Q: Which surface of the target does this binder cover?

A: The target is a betaproteobacterial ClpXP protease specificity-enhancing factor. The surface in question is made of beta strands and their adjoining loops, with a mix of hydrophobic, polar and charged side chains.

Q: The target sequence is: MDKKKPYLIKAIYDWCLNENTTPFLTVRLNGKSVVPIQFINEAEITLNISASATNGLSFNENDISFKARFNGIEEYLSIDYIEITAIFSKEDGDGLLFEVNTNNESSKQNSYKNSHLKVIK

The starting binder, a 117-residue nanobody, is: QVQLQESGGGLVQAGGSLRLSCKASGIDFSDSFNTWYRQAPGKERELVALINVSSRSLTVDSVKGRFTISRDNVQNTVYLEMNNLKPEDTAVYYCNAFDFDDQEHYWGQGTQVTVSS

Predicted structure:
């Protein structure tokens, strides 16, 4: 993981707070984050991490931890920085994307299709 | 019954260009953000570009300056303009939409892009 990534995420988060906009995370789940059971089969999730949507949000050494409500139930989350693919302002639209390369064996079933000859230049 | 349909993939020589399209039904792109992902053989699926509800866009560094994401809310279609294509851009490209109303991600079937040297 790029050691600057947690600082960059914090910077965009703080920018969202100062502009009174809503910070969203996108996350590629690959076994390092702790999420509520309804998300455990999702490969990609999107989370509102604004102050109004979270309780006890903390930027730790390896993760962002917080509580949030889902279907009226408060749940604990721990999002490992290595699994974060984006942070952005919903209203402004600006933010950062991160390349995540945690496991290159997840689709070994040859689902890749070679050749559709459609445009040749 | 949300459906996303990618098109525009194909075989192209290095240095060439393609435009991918993702047309939606059952979802209104004006209240969603849209993402293009790609998956190369033996690799994890990776995010390439994102366009927000405000139509501001983001791209990963590896394609910055070469790829442009855009959206036409009237046509309910998202595009990925790919210029100066390189062999390492070879992958299946997937369209994704996140609907803020139902808080669900929706995926297209993917379209193959092959860049020959």
């Amino acid at each position: 993981m790029d050691k600057k990534k947690p600082y960059l995420i914090k910077a965009i988060y703080d920018w969202c707070l100062n502009e009174n906009t809503t910070p969203f995370l996108t996350v590629r789940l690959n076994g390092k984050s702790v999420v509520p059971i309804q998300f455990i089969n999702e490969a990609e999730i999107t989370l509102n991490i604004s102050a109004s949507a979270t309780n006890g949000l903390s930027f730790n050494e390896n993760d962002i931890s917080f509580k949030a409500r889902f279907n009226g139930i408060e749940e604990y989350l721990s999002i490992d920085y290595i699994e974060i693919t984006a942070i952005f302002s919903k209203e402004d639209g600006d933010g950062l994307l991160f390349e995540v390369n945690t496991n290159n064996e997840s689709s070994k079933q040859n689902s890749y299709k070679n050749s559709h000859l459609k445009v040749i230049k | 019954q949300v459906q996303l349909q990618e098109s525009g993939g194909g075989l192209v020589q290095a240095g060439g260009s393609l435009r991918l399209s993702c047309k939606a039904s059952g979802i209104d792109f004006s209240d969603s953000f849209n993402t293009w992902y790609r998956q190369a053989p033996g690799k994890e699926r990776e995010l390439v570009a994102l366009i927000n509800v405000s139509s501001r866009s983001l791209t990963v560094d590896s394609v910055k300056g070469r790829f442009t994401i855009s959206r036409d809310n009237v046509q309910n279609t998202v595009y990925l303009e790919m210029n100066n294509l390189k062999p390492e851009d070879t992958a299946v490209y997937y369209c994704n939409a996140f609907d803020f109303d139902d808080q669900e991600h929706y995926w297209g079937q993917g379209t193959q892009v092959t860049v020959s040297s």

Numbering runs sequentially along each chain, without an antibody scheme. How are substitutions in the binder judged?

A: Each variant is built on the best design so far, the incumbent, and compared with it. All structures and binding changes are computed predictions, not laboratory measurements. The first incumbent is the starting design, which has no reliable pose on the target.

Q: True or false: p.Leu58Val changes predicted binding very little.

A: False; predicted binding deteriorates. This CDR2 side chain becomes shorter, but neither design docks convincingly, so contacts cannot explain the loss. The starting design stays.

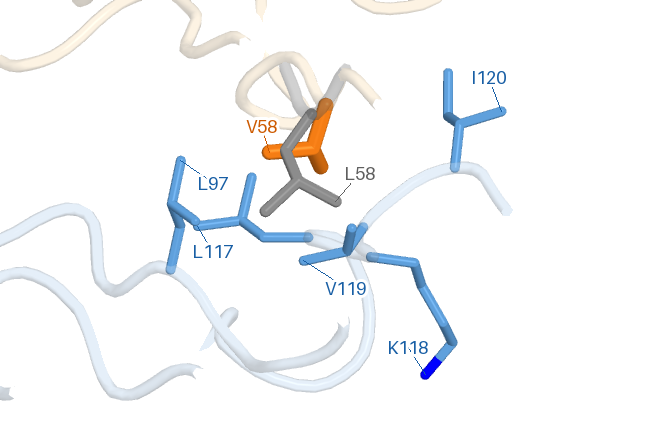
The p.Leu58Val site, with the old binder laid onto the new pose, shows the old side chain in gray, the new in orange, and target residues including Leu97, Val119 and Ile120 in blue. The close-ups each come from a single predicted structure, whose polar contacts are dashed; the discussion ignores those that don't recur across predictions.

Q: Does the variant with p.Phe33Tyr and p.Leu58Met bind more tightly than the incumbent?

A: No; modelled binding is weaker. CDR1 gains a hydroxyl and CDR2 a more flexible side chain, but there is still no trustworthy pose to interpret. Neither is kept.

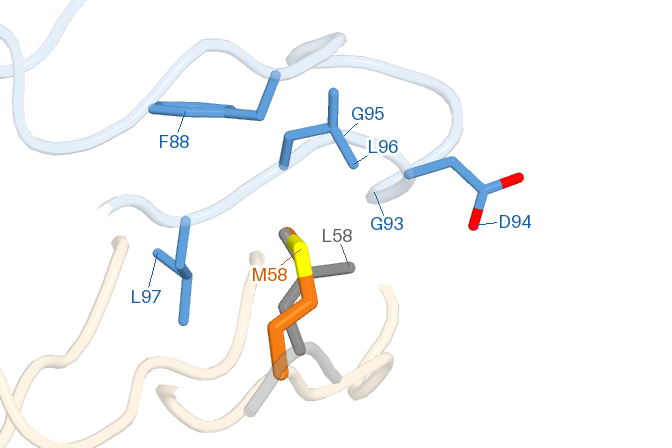
Here p.Leu58Met is shown with target Phe88 and Gly93 through Leu97.

Q: What's p.Asn52Phe likely to do to binding?

A: Likely enhance it, and by a large predicted margin. The binder now has a defined pose, with its CDR2 Phe52 resting against target Phe88 and Gly93. A ring plausibly suits this spot because it can meet another aromatic ring and lie over the backbone that glycine leaves exposed. This variant becomes the incumbent.

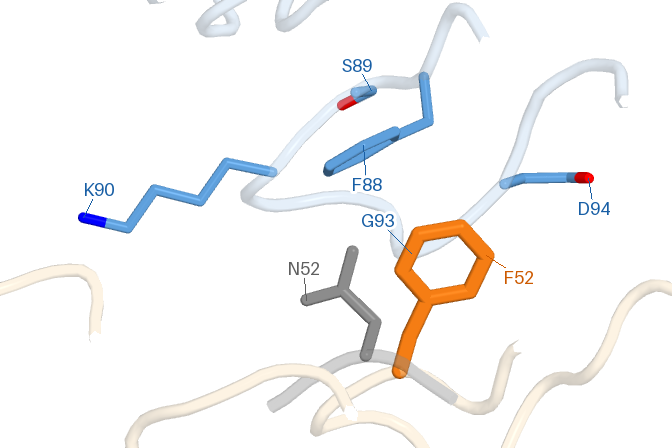
The view shows p.Asn52Phe with target Phe88, Lys90, Gly93 and Asp94.

Q: Before I put p.Leu58Phe with p.Phe100Met on the order sheet, tell me: does the pair hurt binding?

A: Yes, predicted binding suffers badly. In the incumbent, binder Leu58 lies against target Gly95 and Leu97, while CDR3 Phe100 meets target Phe24, Phe88 and Lys90. The variant has no dependable pose. Extra bulk at 58 or the missing ring at 100 could be responsible, and both substitutions are dropped.

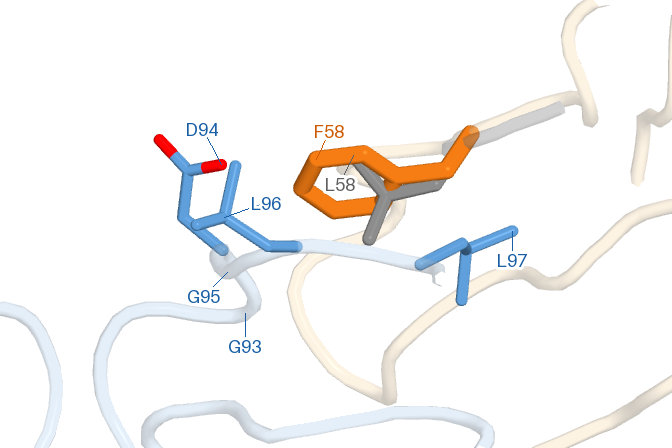
With the variant laid onto the earlier pose, p.Leu58Phe appears beside target Gly93 through Leu97.

Q: Describe the change in predicted affinity resulting from p.Ser55Gly and p.Arg56Lys.

A: Predicted affinity rises, and both CDR2 substitutions are kept. Binder Arg56 lies against target Gly93 and forms a salt bridge with Asp94, whereas Lys56, in a shifted pose, only grazes target Asp92 and Gly93. Position 55 makes no stable contact either way. The contacts don't explain the gain, though glycine might let the loop bend more comfortably.

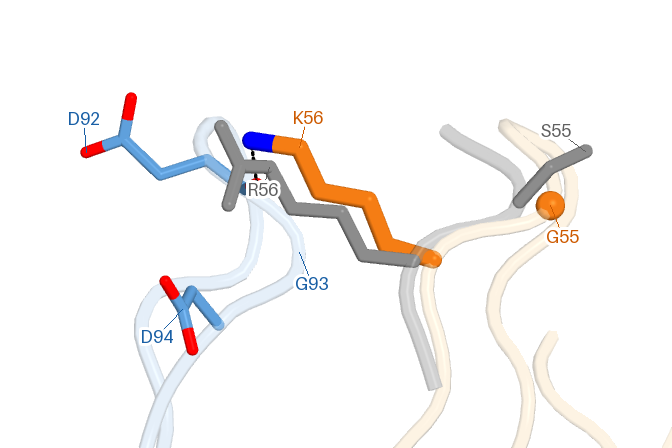
Both p.Arg56Lys and p.Ser55Gly are drawn with target Asp92, Gly93 and Asp94.

Q: True or false: p.Phe52Val with p.Phe98Leu changes binding very little.

A: False; predicted binding deteriorates sharply. The incumbent sets Phe52 against target Phe88 and Gly93, and CDR3 Phe98 against target Thr46. With both rings replaced by smaller side chains, the binder cannot be placed reliably. Their separate effects are unresolved here, and the incumbent stands.

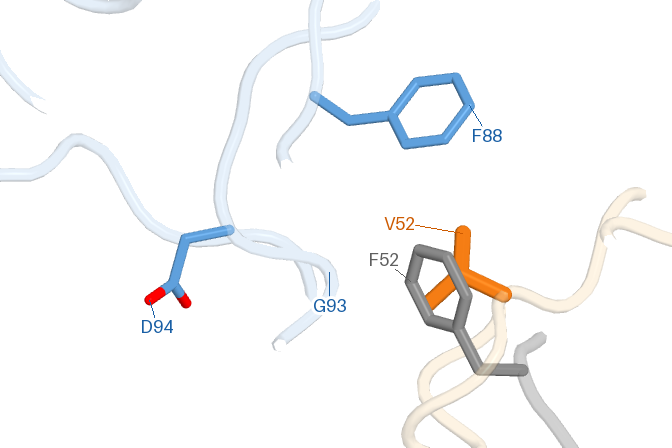
This close-up shows p.Phe52Val with target Phe88, Gly93 and Asp94.

Q: Does a variant carrying p.Phe33Ile, p.Leu50Gly, p.Leu58Ser and p.Phe100Leu bind more tightly?

A: No; computed binding is far weaker, and the variant is discarded. Binder Phe33 normally touches target Thr46 and Phe88, Leu58 and Phe100 occupy their patches, and Leu50 has no consistent contact. Afterwards no credible pose remains. Removing so much hydrophobic surface is a plausible cause, but no single substitution can be blamed.

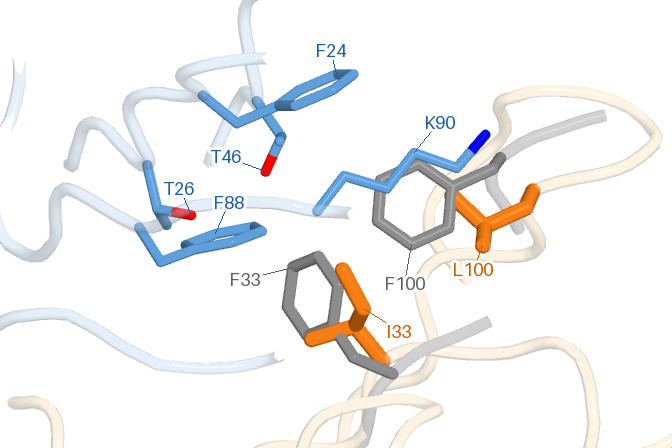
The variant, laid onto the earlier pose, shows p.Phe100Leu and p.Phe33Ile with target Phe24, Thr46, Phe88 and Lys90.

Q: What are p.Phe33Leu, p.Val53Pro, p.Ser54Val and p.Gln103Glu likely to do together?

A: They are expected to enhance binding, and all four carry forward. Binder Leu33 keeps target Phe88 but gives up Thr46. Binder Val54 now brushes target Glu91 through Gly93, binder Glu103 brushes target Asn48, and position 53 still has no regular partner.

Elsewhere, binder Phe52 gains target Asp94 and binder Phe98 gains target Phe24, while binder Asp31 loses its salt bridge to target Lys90. The loops may seat the existing rings better, though the credit cannot be divided.

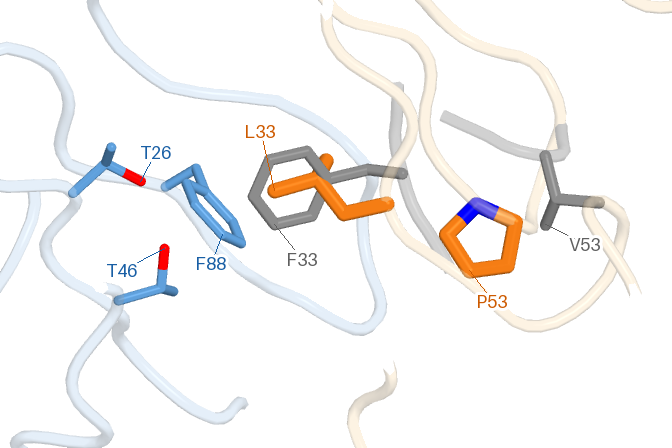
Here p.Phe33Leu and p.Val53Pro appear with target Thr26, Thr46 and Phe88.

Q: Before I order p.Phe52Ser with p.Lys56Arg, does that hurt binding?

A: No, it's predicted to be essentially neutral. Binder Ser52 only skims target Gly93, giving up the ring's contacts with Phe88 and Asp94. Binder Arg56 keeps lysine's hydrogen bond to the target Asp92 backbone, adding a salt bridge to that residue and packing against Asp94. Binder Phe98 and His105 lose packing on target Phe24 and Thr46, respectively. Arginine's hold on the acidic loop may offset these losses. The incumbent remains.

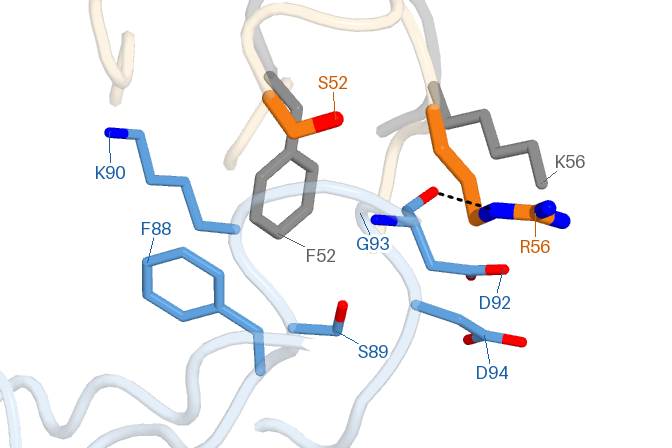
The pair p.Lys56Arg and p.Phe52Ser is shown with target Phe88, Asp92, Gly93 and Asp94.

Q: Describe the change in predicted affinity from p.Phe98Leu alone.

A: Predicted affinity falls steeply. Binder Phe98 spans target Phe24 and Thr46, but leucine reaches only Thr46. The pose moves, binder Phe52 leaves target Asp94, and binder Lys56 loses its hydrogen bond to target Asp92. The ring seems to help position the whole binder, and it stays.

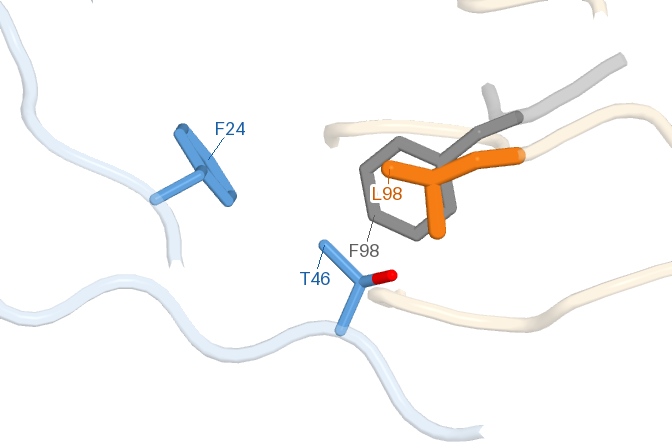
The view shows p.Phe98Leu with target Phe24 and Thr46.

Q: True or false: combining p.Leu50Trp, p.Lys56Leu, p.Phe100Gln and p.Glu103Arg changes binding very little.

A: False; modelled binding deteriorates greatly, and the pose becomes uncertain. In the incumbent, Leu50 touches target Leu97, Lys56 holds the target's acidic loop, Phe100 covers its aromatic patch, and Glu103 grazes target Asn48. Crowding by tryptophan or a polar glutamine against aromatic rings could hurt, but neither is isolated. None is retained.

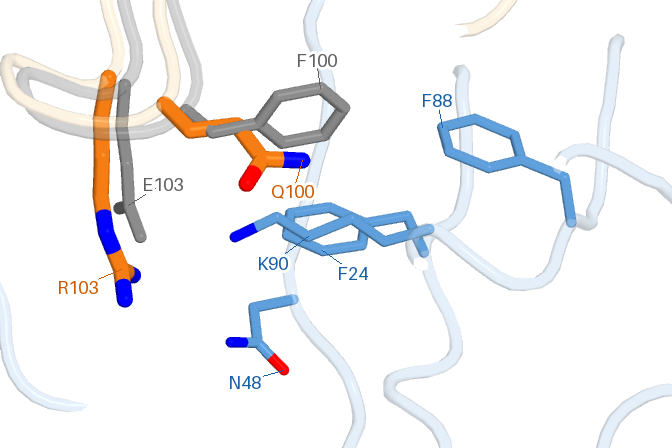
With the variant laid onto the earlier pose, p.Phe100Gln and p.Glu103Arg appear with target Phe24, Asn48, Phe88 and Lys90.

Q: Does the variant with p.Lys56Ser and p.Asp102Lys bind more tightly than the incumbent?

A: Yes, it is predicted to, and it takes over. Binder Ser56 hydrogen-bonds to the backbone of target Gly93, replacing lysine's bond to Asp92. CDR3 position 102 has no lasting contact before or after. A short polar residue may fit the loop neatly, or the charge reversal may act at a distance.

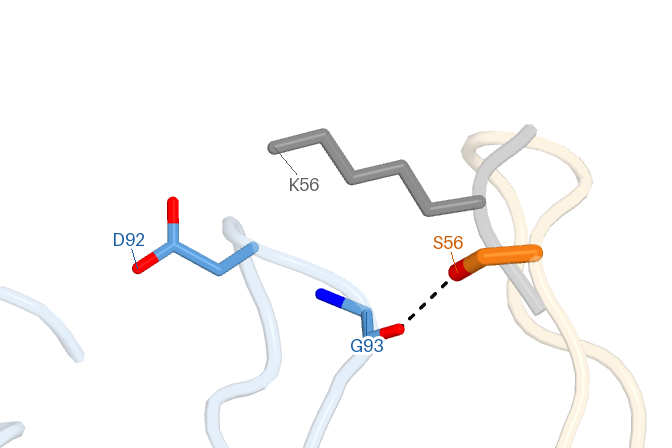
This close-up shows p.Lys56Ser with target Asp92 and Gly93.

Q: What are p.Asp28Thr and p.Phe52Asn likely to do?

A: Likely diminish binding, with a large predicted loss, so neither is adopted. Binder Asn52 touches target Gly93 and hydrogen-bonds to its backbone, but lacks the ring's contacts with Phe88 and Asp94. In the altered pose, binder Ser56 trades its hydrogen bond for packing, and binder Asp61 gains a backbone hydrogen bond to target Glu99. CDR1 position 28 has no steady partner, making 52 the likelier cause, consistent with the earlier gain from the reverse substitution.

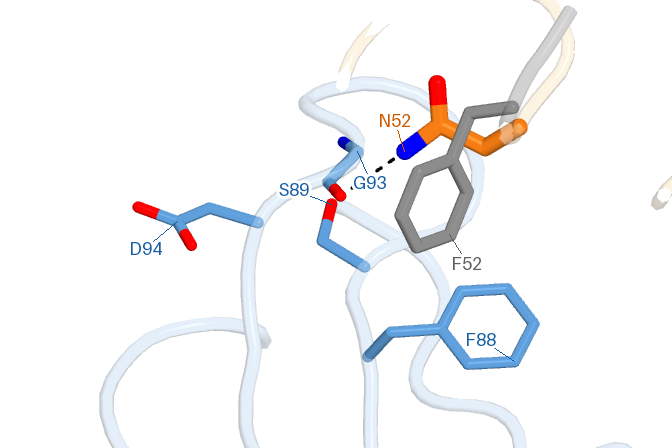
Here p.Phe52Asn is drawn with target Phe88, Ser89, Gly93 and Asp94.

Q: Before p.Thr59Ile goes on the order sheet, does it hurt binding?

A: No, it's essentially neutral in the prediction. Either side chain at this CDR2 position makes only glancing contact with target Leu97, so added hydrophobicity probably has little to act on. The binder keeps Thr59.

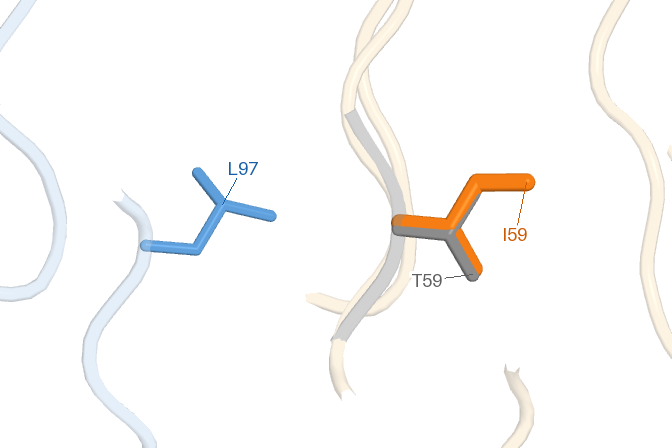
The p.Thr59Ile site is shown with target Leu97.

Q: Describe the change in predicted affinity resulting from p.Phe98Arg and p.Phe100Ile.

A: Predicted affinity falls a long way, and the incumbent stays. Binder Arg98 still touches target Thr46 and adds a hydrogen bond, while Ile100 retains target Phe24, Phe88 and Lys90. Binder Asp101 even gains a salt bridge to target Lys90.

However, binder Phe52 loses target Asp94, and binder His105 exchanges its packing on target Ile45 and hydrogen bond to Thr46 for a bond to target Glu42. New polar contacts apparently cannot replace the fit of the two rings.

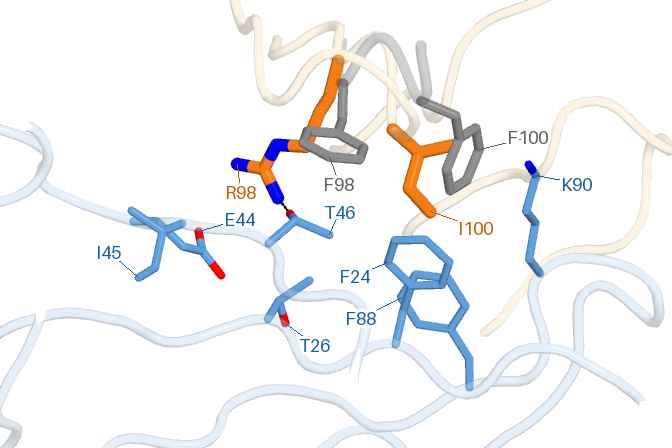
Both p.Phe100Ile and p.Phe98Arg appear with target Phe24, Thr46, Phe88 and Lys90.

Q: True or false: p.Leu58Tyr changes binding very little.

A: False; predicted binding deteriorates. Binder Tyr58 keeps target Leu97 but leaves Gly95, instead touching and hydrogen-bonding to target Ser115. As the pose shifts, binder Phe52 loses target Asp94 and binder Val60 loses target Leu97. Binder Glu46 moves away from the like-charged target Glu99, but the lost packing seems to matter more. Leucine stays.

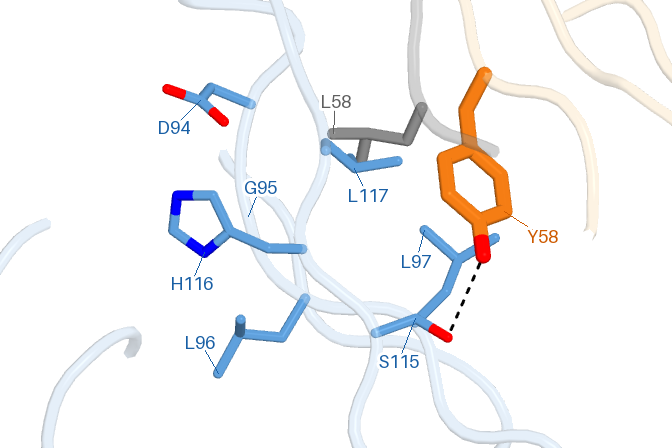
The view shows p.Leu58Tyr with target Gly95, Leu97 and Ser115.

Q: Does p.Leu58Tyr combined with p.His105Tyr bind more tightly than the incumbent?

A: No; modelled binding is much weaker, and both are set aside. Binder Tyr58 swaps target Gly95 for Tyr112 and Val119 while keeping Leu97. CDR3 Tyr105 preserves histidine's contacts with target Ile45 and Thr46. Yet the binder moves and its framework loses contacts: Tyr37 with target Glu44, and its own Glu44 and Arg45 with target Arg28. Tyr105 appears to add a cost, at least alongside Tyr58.

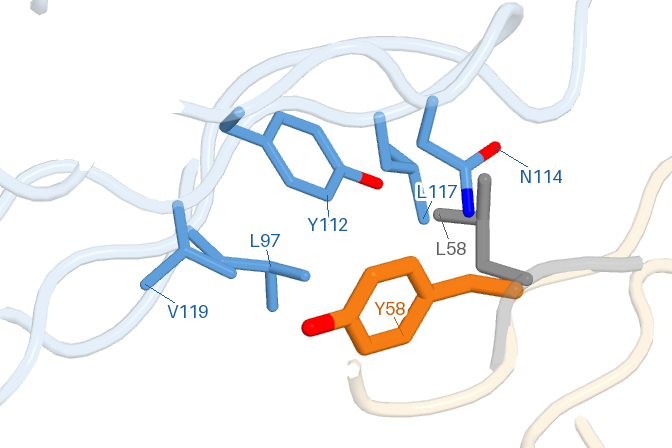
With the old binder laid onto the new pose, p.Leu58Tyr is shown beside target Leu97, Tyr112 and Val119.

Q: What's p.Leu58Val likely to do on this incumbent?

A: Likely nothing; predicted binding is about the same, so leucine remains. In a shifted pose, binder Val58 meets target Ile120 instead of Gly95 and Leu97. Binder Arg45 gains a salt bridge to target Glu44 and a hydrogen bond to the target Ala43 backbone, but nears the like-charged target Arg28.

Binder Glu44 and Leu47 lose their packing, while binder Glu46 escapes target Glu99. These changes may cancel. The same substitution lowers predicted binding in the starting design, so context matters.

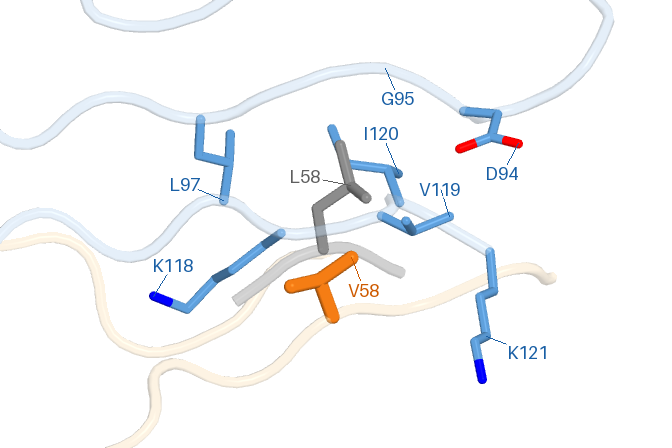
Here p.Leu58Val appears with target Gly95, Leu97 and Ile120.

Q: Which design comes out best overall?

A: The one carrying p.Phe33Leu, p.Asn52Phe, p.Val53Pro, p.Ser54Val, p.Ser55Gly, p.Arg56Ser, p.Asp102Lys and p.Gln103Glu relative to the start. Its predicted binding is far better, and its interface is confidently modelled.

Its sequence is: QVQLQESGGGLVQAGGSLRLSCKASGIDFSDSLNTWYRQAPGKERELVALIFPVGSSLTVDSVKGRFTISRDNVQNTVYLEMNNLKPEDTAVYYCNAFDFDKEEHYWGQGTQVTVSS

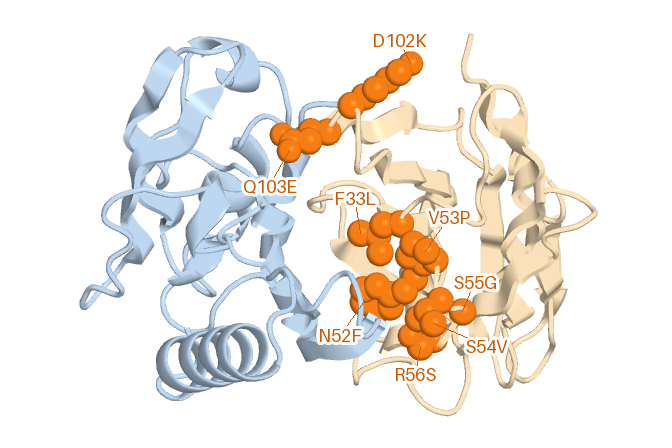
The whole final complex shows the target in pale blue and the binder in pale orange, with side chains that differ from the start as orange spheres.

Q: What does this target want from a binder?

A: The predictions favor phenylalanines at binder positions 52, 98 and 100, covering target Phe24, Thr46, Phe88 and Gly93. Single substitutions support 52 and 98, whereas the case for 100 rests on combined changes. Serine at 52 is tolerated alongside Arg56, so that ring may be replaceable when a neighbor compensates.

They also favor a hydrogen-bond donor at binder 56 for the backbone of the target's acidic loop, and a modest aliphatic residue at 58. Leucine there joins binder Leu47, Leu50 and Val60 around target Leu97. Binder Leu33 adds to the cover of target Phe88, His105 holds target Ile45 and Thr46, and the framework meets target Arg28, Glu44 and Glu99.

The predictions argue against asparagine at 52, leucine at 98, tyrosine at 58, and stripping several hydrophobic side chains at once. Here, an extra hydrogen bond or salt bridge is no assurance of a better design if packing is lost elsewhere.